# Side-chain requirements of a minibinder for an HMA domain

The starting design was a helical minibinder of 82 residues, modelled against an HMA domain-containing protein from a Bacteroidales bacterium.

Target sequence: MNTDRFIVANMKCNGCANIIKTELSRVDGISEIYIDLTKSEVIVNYASEKLTTNDIAKTLGNIGYPVVS

Starting binder sequence: SERERRAERRIEMLVPIFVEEARERGIELAPAMVRFLLRRGRERAPGRRRIVRTALEVAREYGAEESGQGEEIVEAVLRRAQ

The two are predicted to dock like this:
Amino acid sequence: MNTDRFIVANMKCNGCANIIKTELSRVDGISEIYIDLTKSEVIVNYASEKLTTNDIAKTLGNIGYPVVS
Amino acid sequence: SERERRAERRIEMLVPIFVEEARERGIELAPAMVRFLLRRGRERAPGRRRIVRTALEVAREYGAEESGQGEEIVEAVLRRAQ
């Protein structure tokens, strides 16, 4: 079980947060998702044997909320 | 594919129209959210007119349409996108 914290671009409203939470919840291996809209922050708990940090970052980018470096 | 790129350009043209029409009605829509909804709408129902209406259906499923003005915005977008 791993926990990663991501700062993402473009997440400016509750609708954005709802989309991110819903799309990540569909990814096999993700157990919990926490979003702080004011910090543009997404925290993900996941099974490290199923997913990498990069898999999650790629999903976020694909749905329009790329991880900011 | 060229068909895919053409569809993406159409979506990018529609995004600002949606944002503007919503803003005229006191609603701030995030462009990234509108883009996501239009892409999902395209996946469900190809065709220019159906993409816009289907995006509203997708928005409702994601809980992203809380204003009650989604139909009015869609109609305004369709008039401008002619």

Most of the interface came from the binder's second helix. There, A32 lay against target N10 and Y65, M33 against target C13, G15 and I19, and F36 against target I19, E23 and I63. Binder R40 formed a salt bridge with target E23 but also sat near the like-charged target R26. From the third helix, Y62 covered target I19, T22 and E23 and hydrogen-bonded to that glutamate, while the backbone of the next residue, G63, hydrogen-bonded to target N18.

All structures and effects were computed rather than measured, each effect coming from a comparison of predicted interfaces. Each step was judged against the parent sequence, meaning the best design up to that point.

## 1. A30→G + R39→D

With A30→G + R39→D, predicted affinity fell sharply, and the starting design remained the parent sequence. Binder A30, in a loop, had grazed target C13 and C16, and R39, in helix 2, had grazed target N62. The variant could not be placed reliably on the target. Such light contacts hardly explained the loss, although a looser loop or the reversed charge may have contributed.

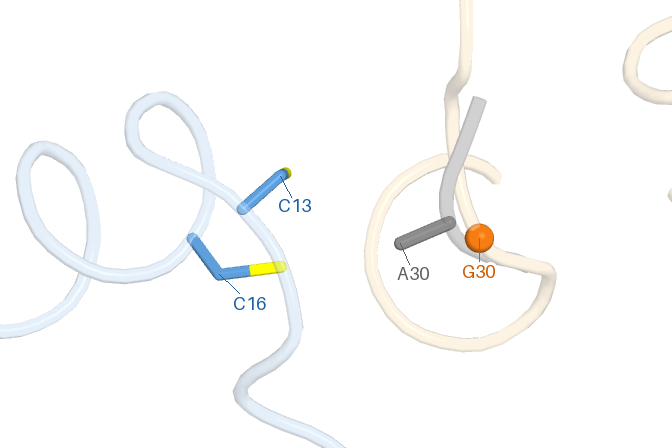
A30→G overlaid on the parent's pose near target C13 and C16, with the old side chain in gray, the new in orange and target residues in blue. Here and below, any dashes link polar atoms that lie close in one sampled model; the text follows the consensus of the predictions, so the two can differ.

## 2. R3→E + P46→G

The R3→E + P46→G variant ranked higher and became the parent sequence. Neither position 3, in helix 1, nor position 46, in a loop, touched the target consistently before or after, so contacts did not account for the gain. An effect within the binder was possible, since glutamate generally suits the start of a helix.

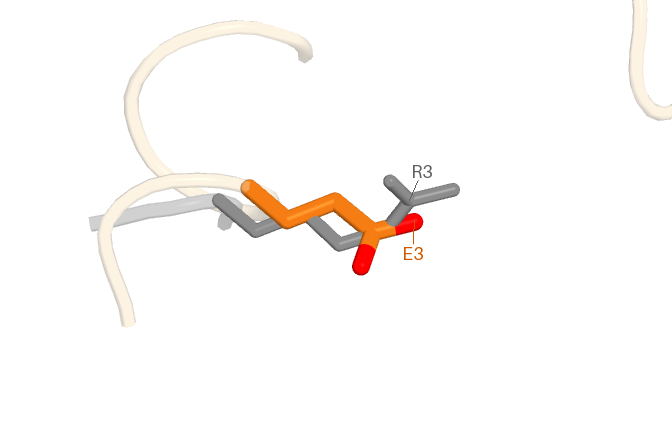
R3→E, with no target residue near enough to be shown.

## 3. G41→A + Q69→E + G70→A

Predicted affinity rose greatly with G41→A + Q69→E + G70→A, and all three mutations were carried forward. None of these sites made lasting contact with the target in either design. Elsewhere, binder A64 came to rest on target G15, and binder R40 was no longer close to the positive charge of target R26. Alanine favors helices more than glycine does, so the changes at 41 and 70 may have steadied helices 2 and 4, but their effect could not be separated from that of the loop mutation at 69.

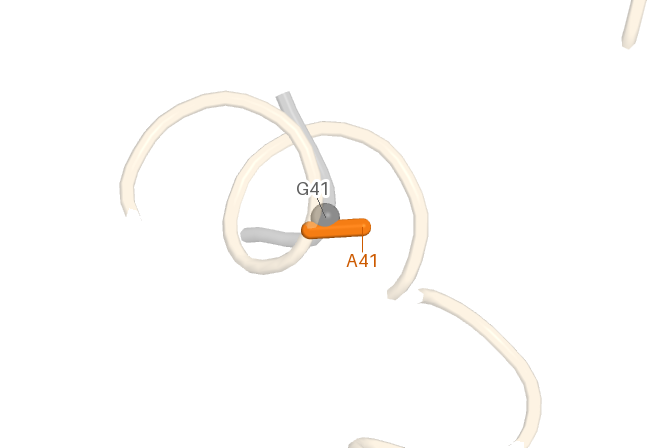
G41→A, with no target residue within drawing distance.

## 4. A32→Y + G63→T

The design carrying A32→Y + G63→T was expected to be a much weaker binder and was discarded. In the parent sequence, A32 met target N10 and Y65, and the G63 backbone bonded to target N18; the variant had no dependable binding mode. Tyrosine may have been too large for the alanine's space, and threonine may have resisted a loop conformation open to glycine.

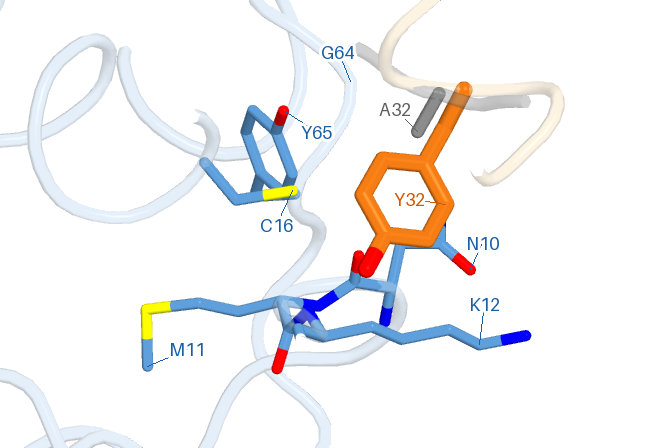
A32→Y superimposed on the parent's pose, among target residues including N10, K12 and Y65.

## 5. M33→Y + A64→L

After M33→Y + A64→L, predicted affinity was far lower, and the parent sequence stood. Binder M33 had lain across target C13, G15 and I19, with binder A64 also against G15, but the variant's placement was uncertain. A target glycine lets a partner approach its backbone closely, so added bulk at either binder position could have held the surfaces apart.

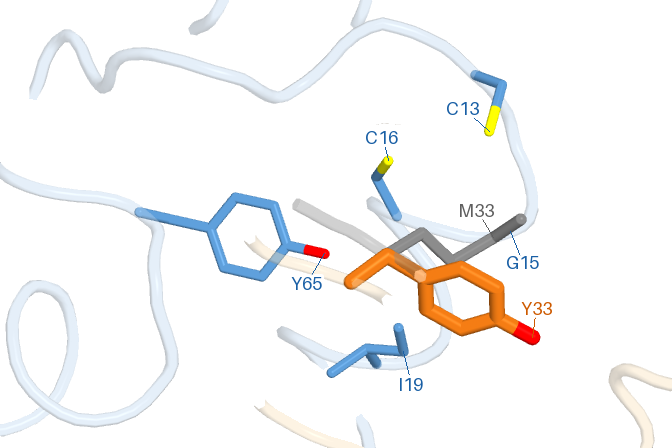
M33→Y with target C13, G15, C16, I19 and Y65.

## 6. F36→L + E66→S

The combination F36→L + E66→S ranked far lower and was not retained. Binder F36 had spanned target I19, E23 and I63, whereas the loop residue E66 only brushed target C13 and G15. No convincing complex emerged for the variant. Losing the broad aromatic face over two isoleucines seemed the likelier cause, though neither mutation was tested alone.

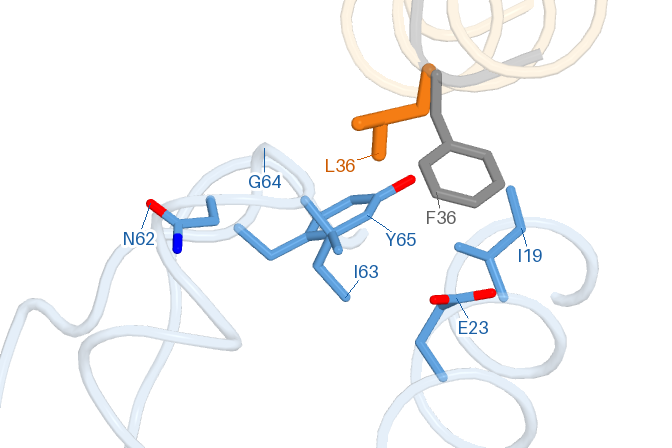
F36→L laid over the parent's pose, with target residues including I19, E23 and I63.

## 7. A32→R + R40→Q

Predicted affinity fell steeply with A32→R + R40→Q, leaving the parent sequence unchanged. The fit of binder A32 against target N10 and Y65, and the salt bridge from binder R40 to target E23, gave way to a poorly defined complex. Arginine put a long, charged chain in place of a methyl group, and neutral glutamine could not form an ion pair. Either might have been enough.

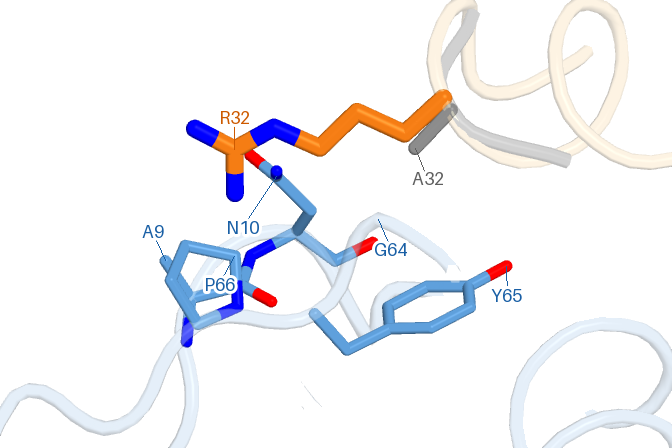
A32→R on the parent's pose, near target residues including N10, G64 and Y65.

## 8. L37→Y + E66→Q

The mutations L37→Y + E66→Q gave a much lower predicted affinity and were dropped. Both sites had been marginal, with L37 of helix 2 just reaching target I19 and E66 skimming target C13 and G15, yet the variant found no clear position on the target. The old contacts explained little, although tyrosine might have crowded neighboring interface residues.

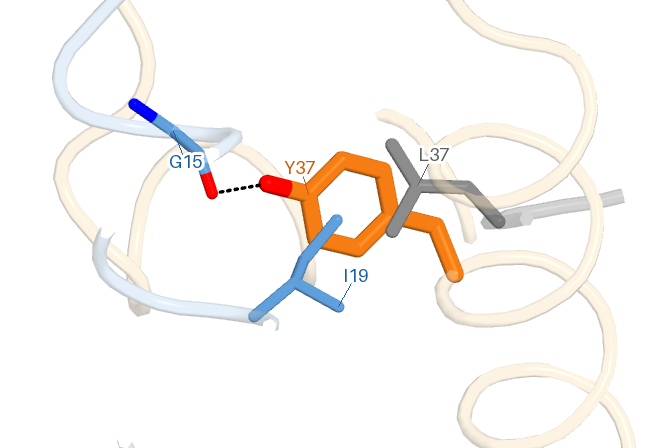
L37→Y beside target G15 and I19.

## 9. A30→M + Y62→W + E66→S

With A30→M + Y62→W + E66→S, the design ranked far below the parent sequence and was set aside. In that parent, Y62 rested on target I19, T22 and E23 and hydrogen-bonded to both E23 and R26, while binder A30 and E66 lightly touched the region around target C13. The variant's contacts could not be assigned with confidence. Tryptophan is aromatic but larger and lacks the hydroxyl, so it may have spoiled both fit and bonding.

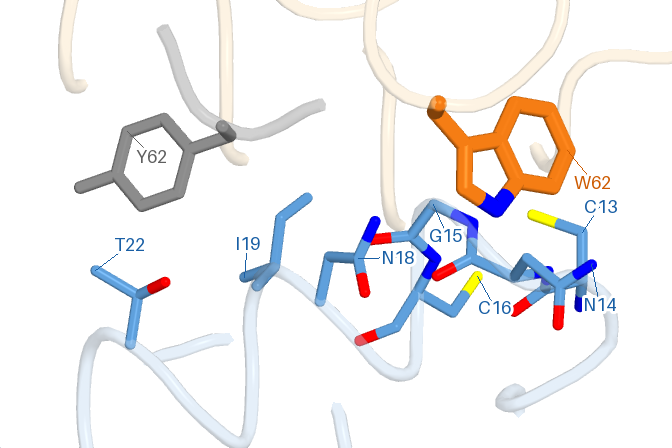
Y62→W overlaid on the parent's pose, with target residues including N18, I19 and T22.

## 10. P16→D + I17→L

Predicted affinity was higher with P16→D + I17→L, and this variant became the parent sequence. Both positions lay in helix 1 and had no persistent contact with the target in either design. Any benefit was therefore presumably indirect: proline disrupts helical hydrogen bonding, and leucine generally suits a helix better than isoleucine.

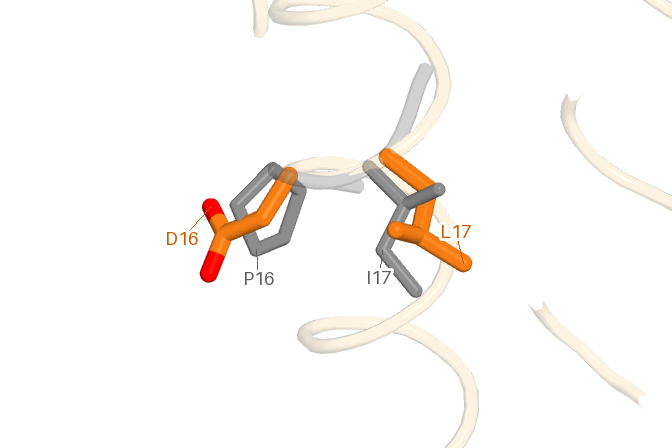
P16→D + I17→L, with no target residue close enough to appear.

## 11. A32→L + M33→P + E66→K

The A32→L + M33→P + E66→K variant was expected to be a far weaker binder and was not kept. In the parent sequence, A32 met target N10 and Y65, M33 met target C13, G15 and I19, and E66 now leaned on target C13. The variant was modelled in a different pose, with L32 against a target patch including T3, Y34 and I43, P33 against target Y34 and I43, and K66 without a stable partner. Proline may have distorted helix 2, and the new contacts evidently did not compensate for the old.

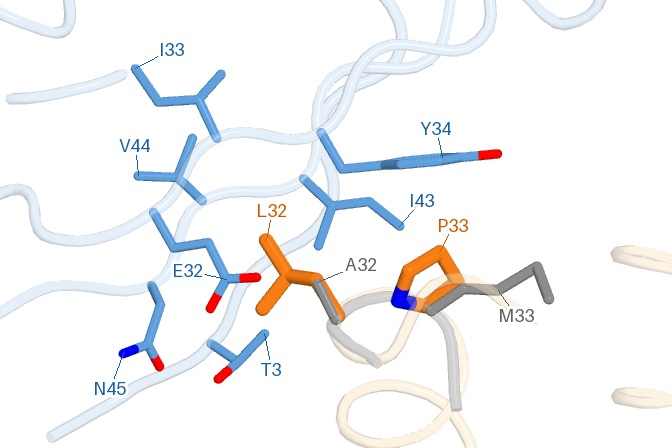
A32→L + M33→P, with the old binder superimposed on the new pose, near target residues including T3, Y34 and I43.

## 12. M33→L + Y62→A + E66→Q

A large fall in predicted affinity followed M33→L + Y62→A + E66→Q, so the parent sequence was retained. Binder M33 and Y62 had both covered target I19, and binder E66 had touched target C13; no trustworthy arrangement replaced these contacts. Alanine removed the ring and the capacity to bond to target E23 and R26, while branched leucine may have followed the surface less well than flexible methionine.

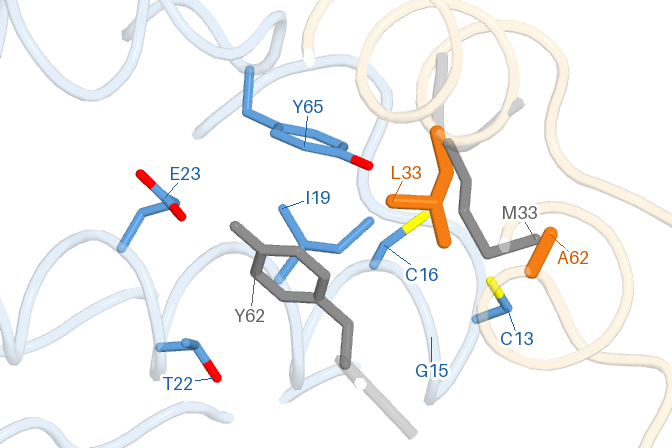
M33→L + Y62→A on the parent's pose, with target residues including C13, I19, T22 and E23.

## 13. M33→Y + Y62→E

The pair M33→Y + Y62→E ranked much lower and was discarded. The same two side chains around target I19 were replaced, and the resulting complex was ill defined. Glutamate at binder position 62 offered less nonpolar surface and could have been repelled by target E23. Tyrosine at 33 had also accompanied the loss in step 5, though it was isolated in neither case.

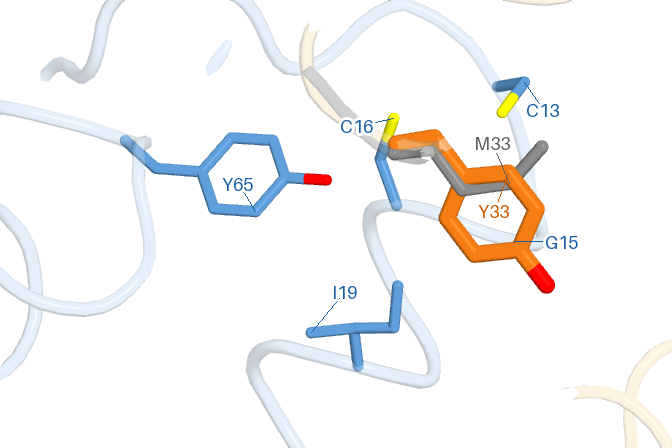
M33→Y laid over the parent's pose, near target residues including C13, G15 and I19.

## 14. A32→I + L37→M + Y62→R

Predicted affinity was far lower for A32→I + L37→M + Y62→R, and none of the mutations was adopted. Binder A32 had adjoined target N10 and Y65, L37 by now rested on target I19, and Y62 had bonded to target E23 and R26. The variant's orientation was unresolved. Arginine could in principle pair with target E23 but risked repulsion from R26, and isoleucine may have overfilled binder position 32.

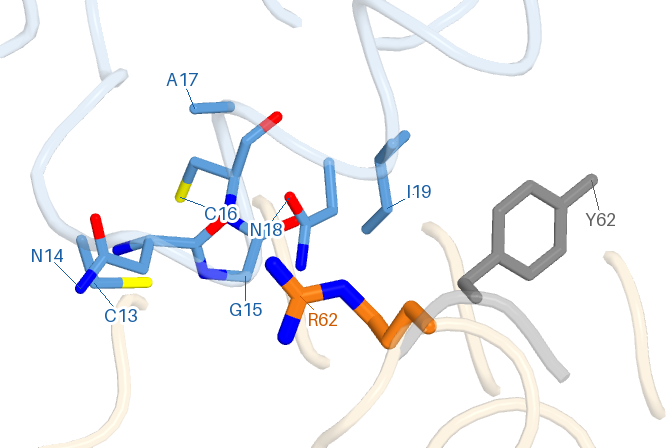
Y62→R superimposed on the parent's pose, with target residues including G15, N18 and I19.

## 15. F36→I + Y62→H

Introducing F36→I + Y62→H produced a design expected to bind much more weakly, and the parent sequence stayed in place. Both original rings had contacted target I19 and E23, and without them the binder could not be positioned with any certainty. Isoleucine preserved hydrophobicity and histidine a hydrogen-bonding ring, which suggested that size and shape also mattered at one or both sites.

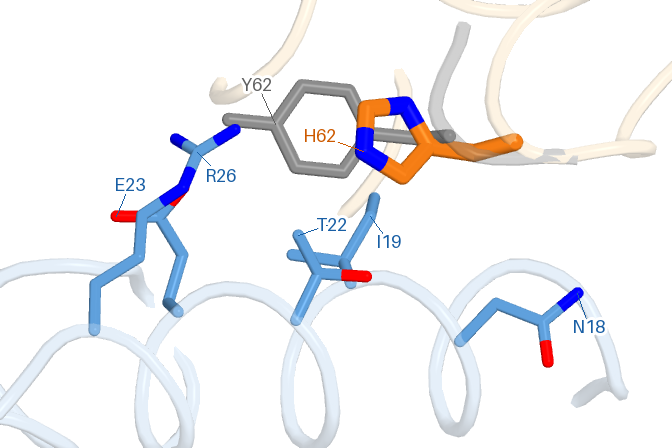
Y62→H on the parent's pose, beside target N18, I19, T22, E23 and R26.

## 16. A30→N + G63→A

The A30→N + G63→A variant ranked far lower and was not carried forward. Of these two binder loop residues, A30 had rested against target K12 and G63 had bonded through its backbone to target N18. No reliable binding geometry was obtained afterward. Alanine retains the same backbone groups, so any harm at 63 probably came from crowding or conformation, as was plausible for threonine in step 4.

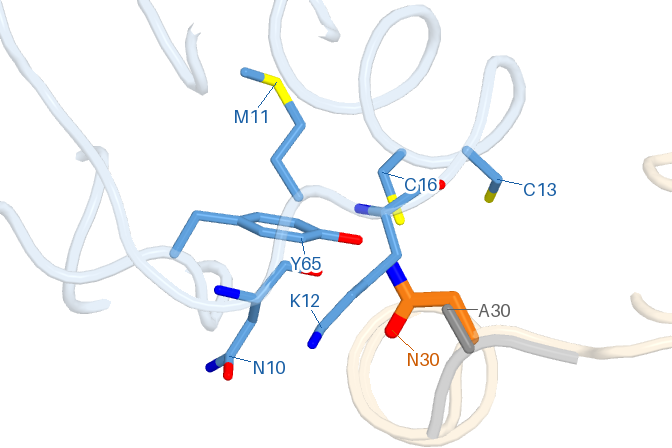
A30→N overlaid on the parent's pose, near target residues including K12, C13 and C16.

## 17. A30→G + A32→V + R40→M

With A30→G + A32→V + R40→M, predicted affinity fell heavily, and the parent sequence was kept. Binder A30 had met target K12, A32 had met target N10 and Y65, and R40 had paired with target E23, whereas the variant had no well-supported placement. As in step 7, a larger residue at 32 coincided with loss of the charge at 40, so these explanations could not be told apart, and glycine may also have loosened the loop.

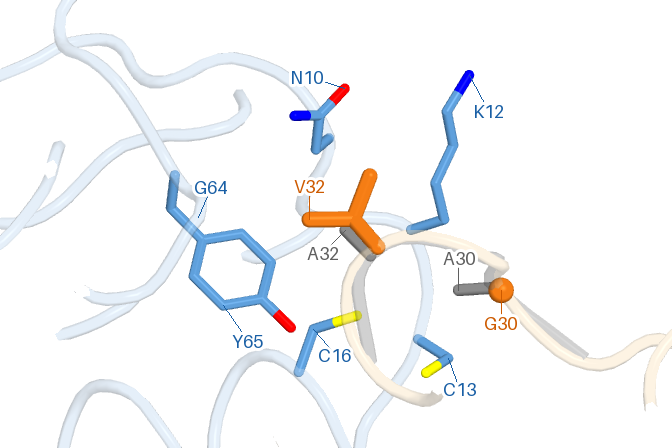
A32→V + A30→G on the parent's pose, with target residues including N10, K12 and Y65.

## The best design and what the target favored

The best design combined the mutations of steps 2, 3 and 10: R3→E + P16→D + I17→L + G41→A + P46→G + Q69→E + G70→A. It ranked far higher than the starting design, and its interface was predicted with confidence.

Final binder sequence: SEEERRAERRIEMLVDLFVEEARERGIELAPAMVRFLLRRARERAGGRRRIVRTALEVAREYGAEESGEAEEIVEAVLRRAQ

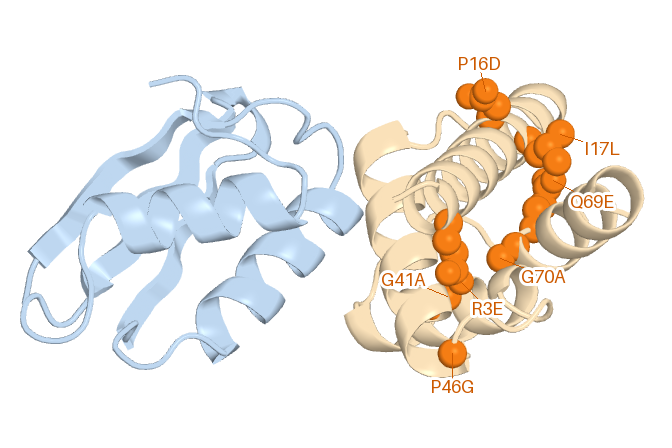
The whole final complex, with the target in pale blue, the binder in pale orange and side chains that differ from the start as orange spheres.

Every gain came from positions without steady target contacts, several of them changed to residues better suited to helices. Every step that altered a contacting residue ranked far lower. Because mutations always came in groups, the preferences at individual positions remained inferences.

The predictions favored a nonpolar cluster around target I19, built from the binder's flexible M33, aromatic F36, aliphatic L37 and the ring of Y62. Beside it, they favored a tyrosine at 62 able to hydrogen-bond to target E23 and R26, and a positive R40 paired with target E23. Where the chains came close, they favored small binder residues: alanine at 30, 32 and 64, and glycine at 63 for the backbone bond to target N18. Binder E66 was retained at the edge, against target C13. The changes to avoid, on these predictions, were enlarging the small residues, reshaping the cluster even conservatively, and removing the charge at binder position 40.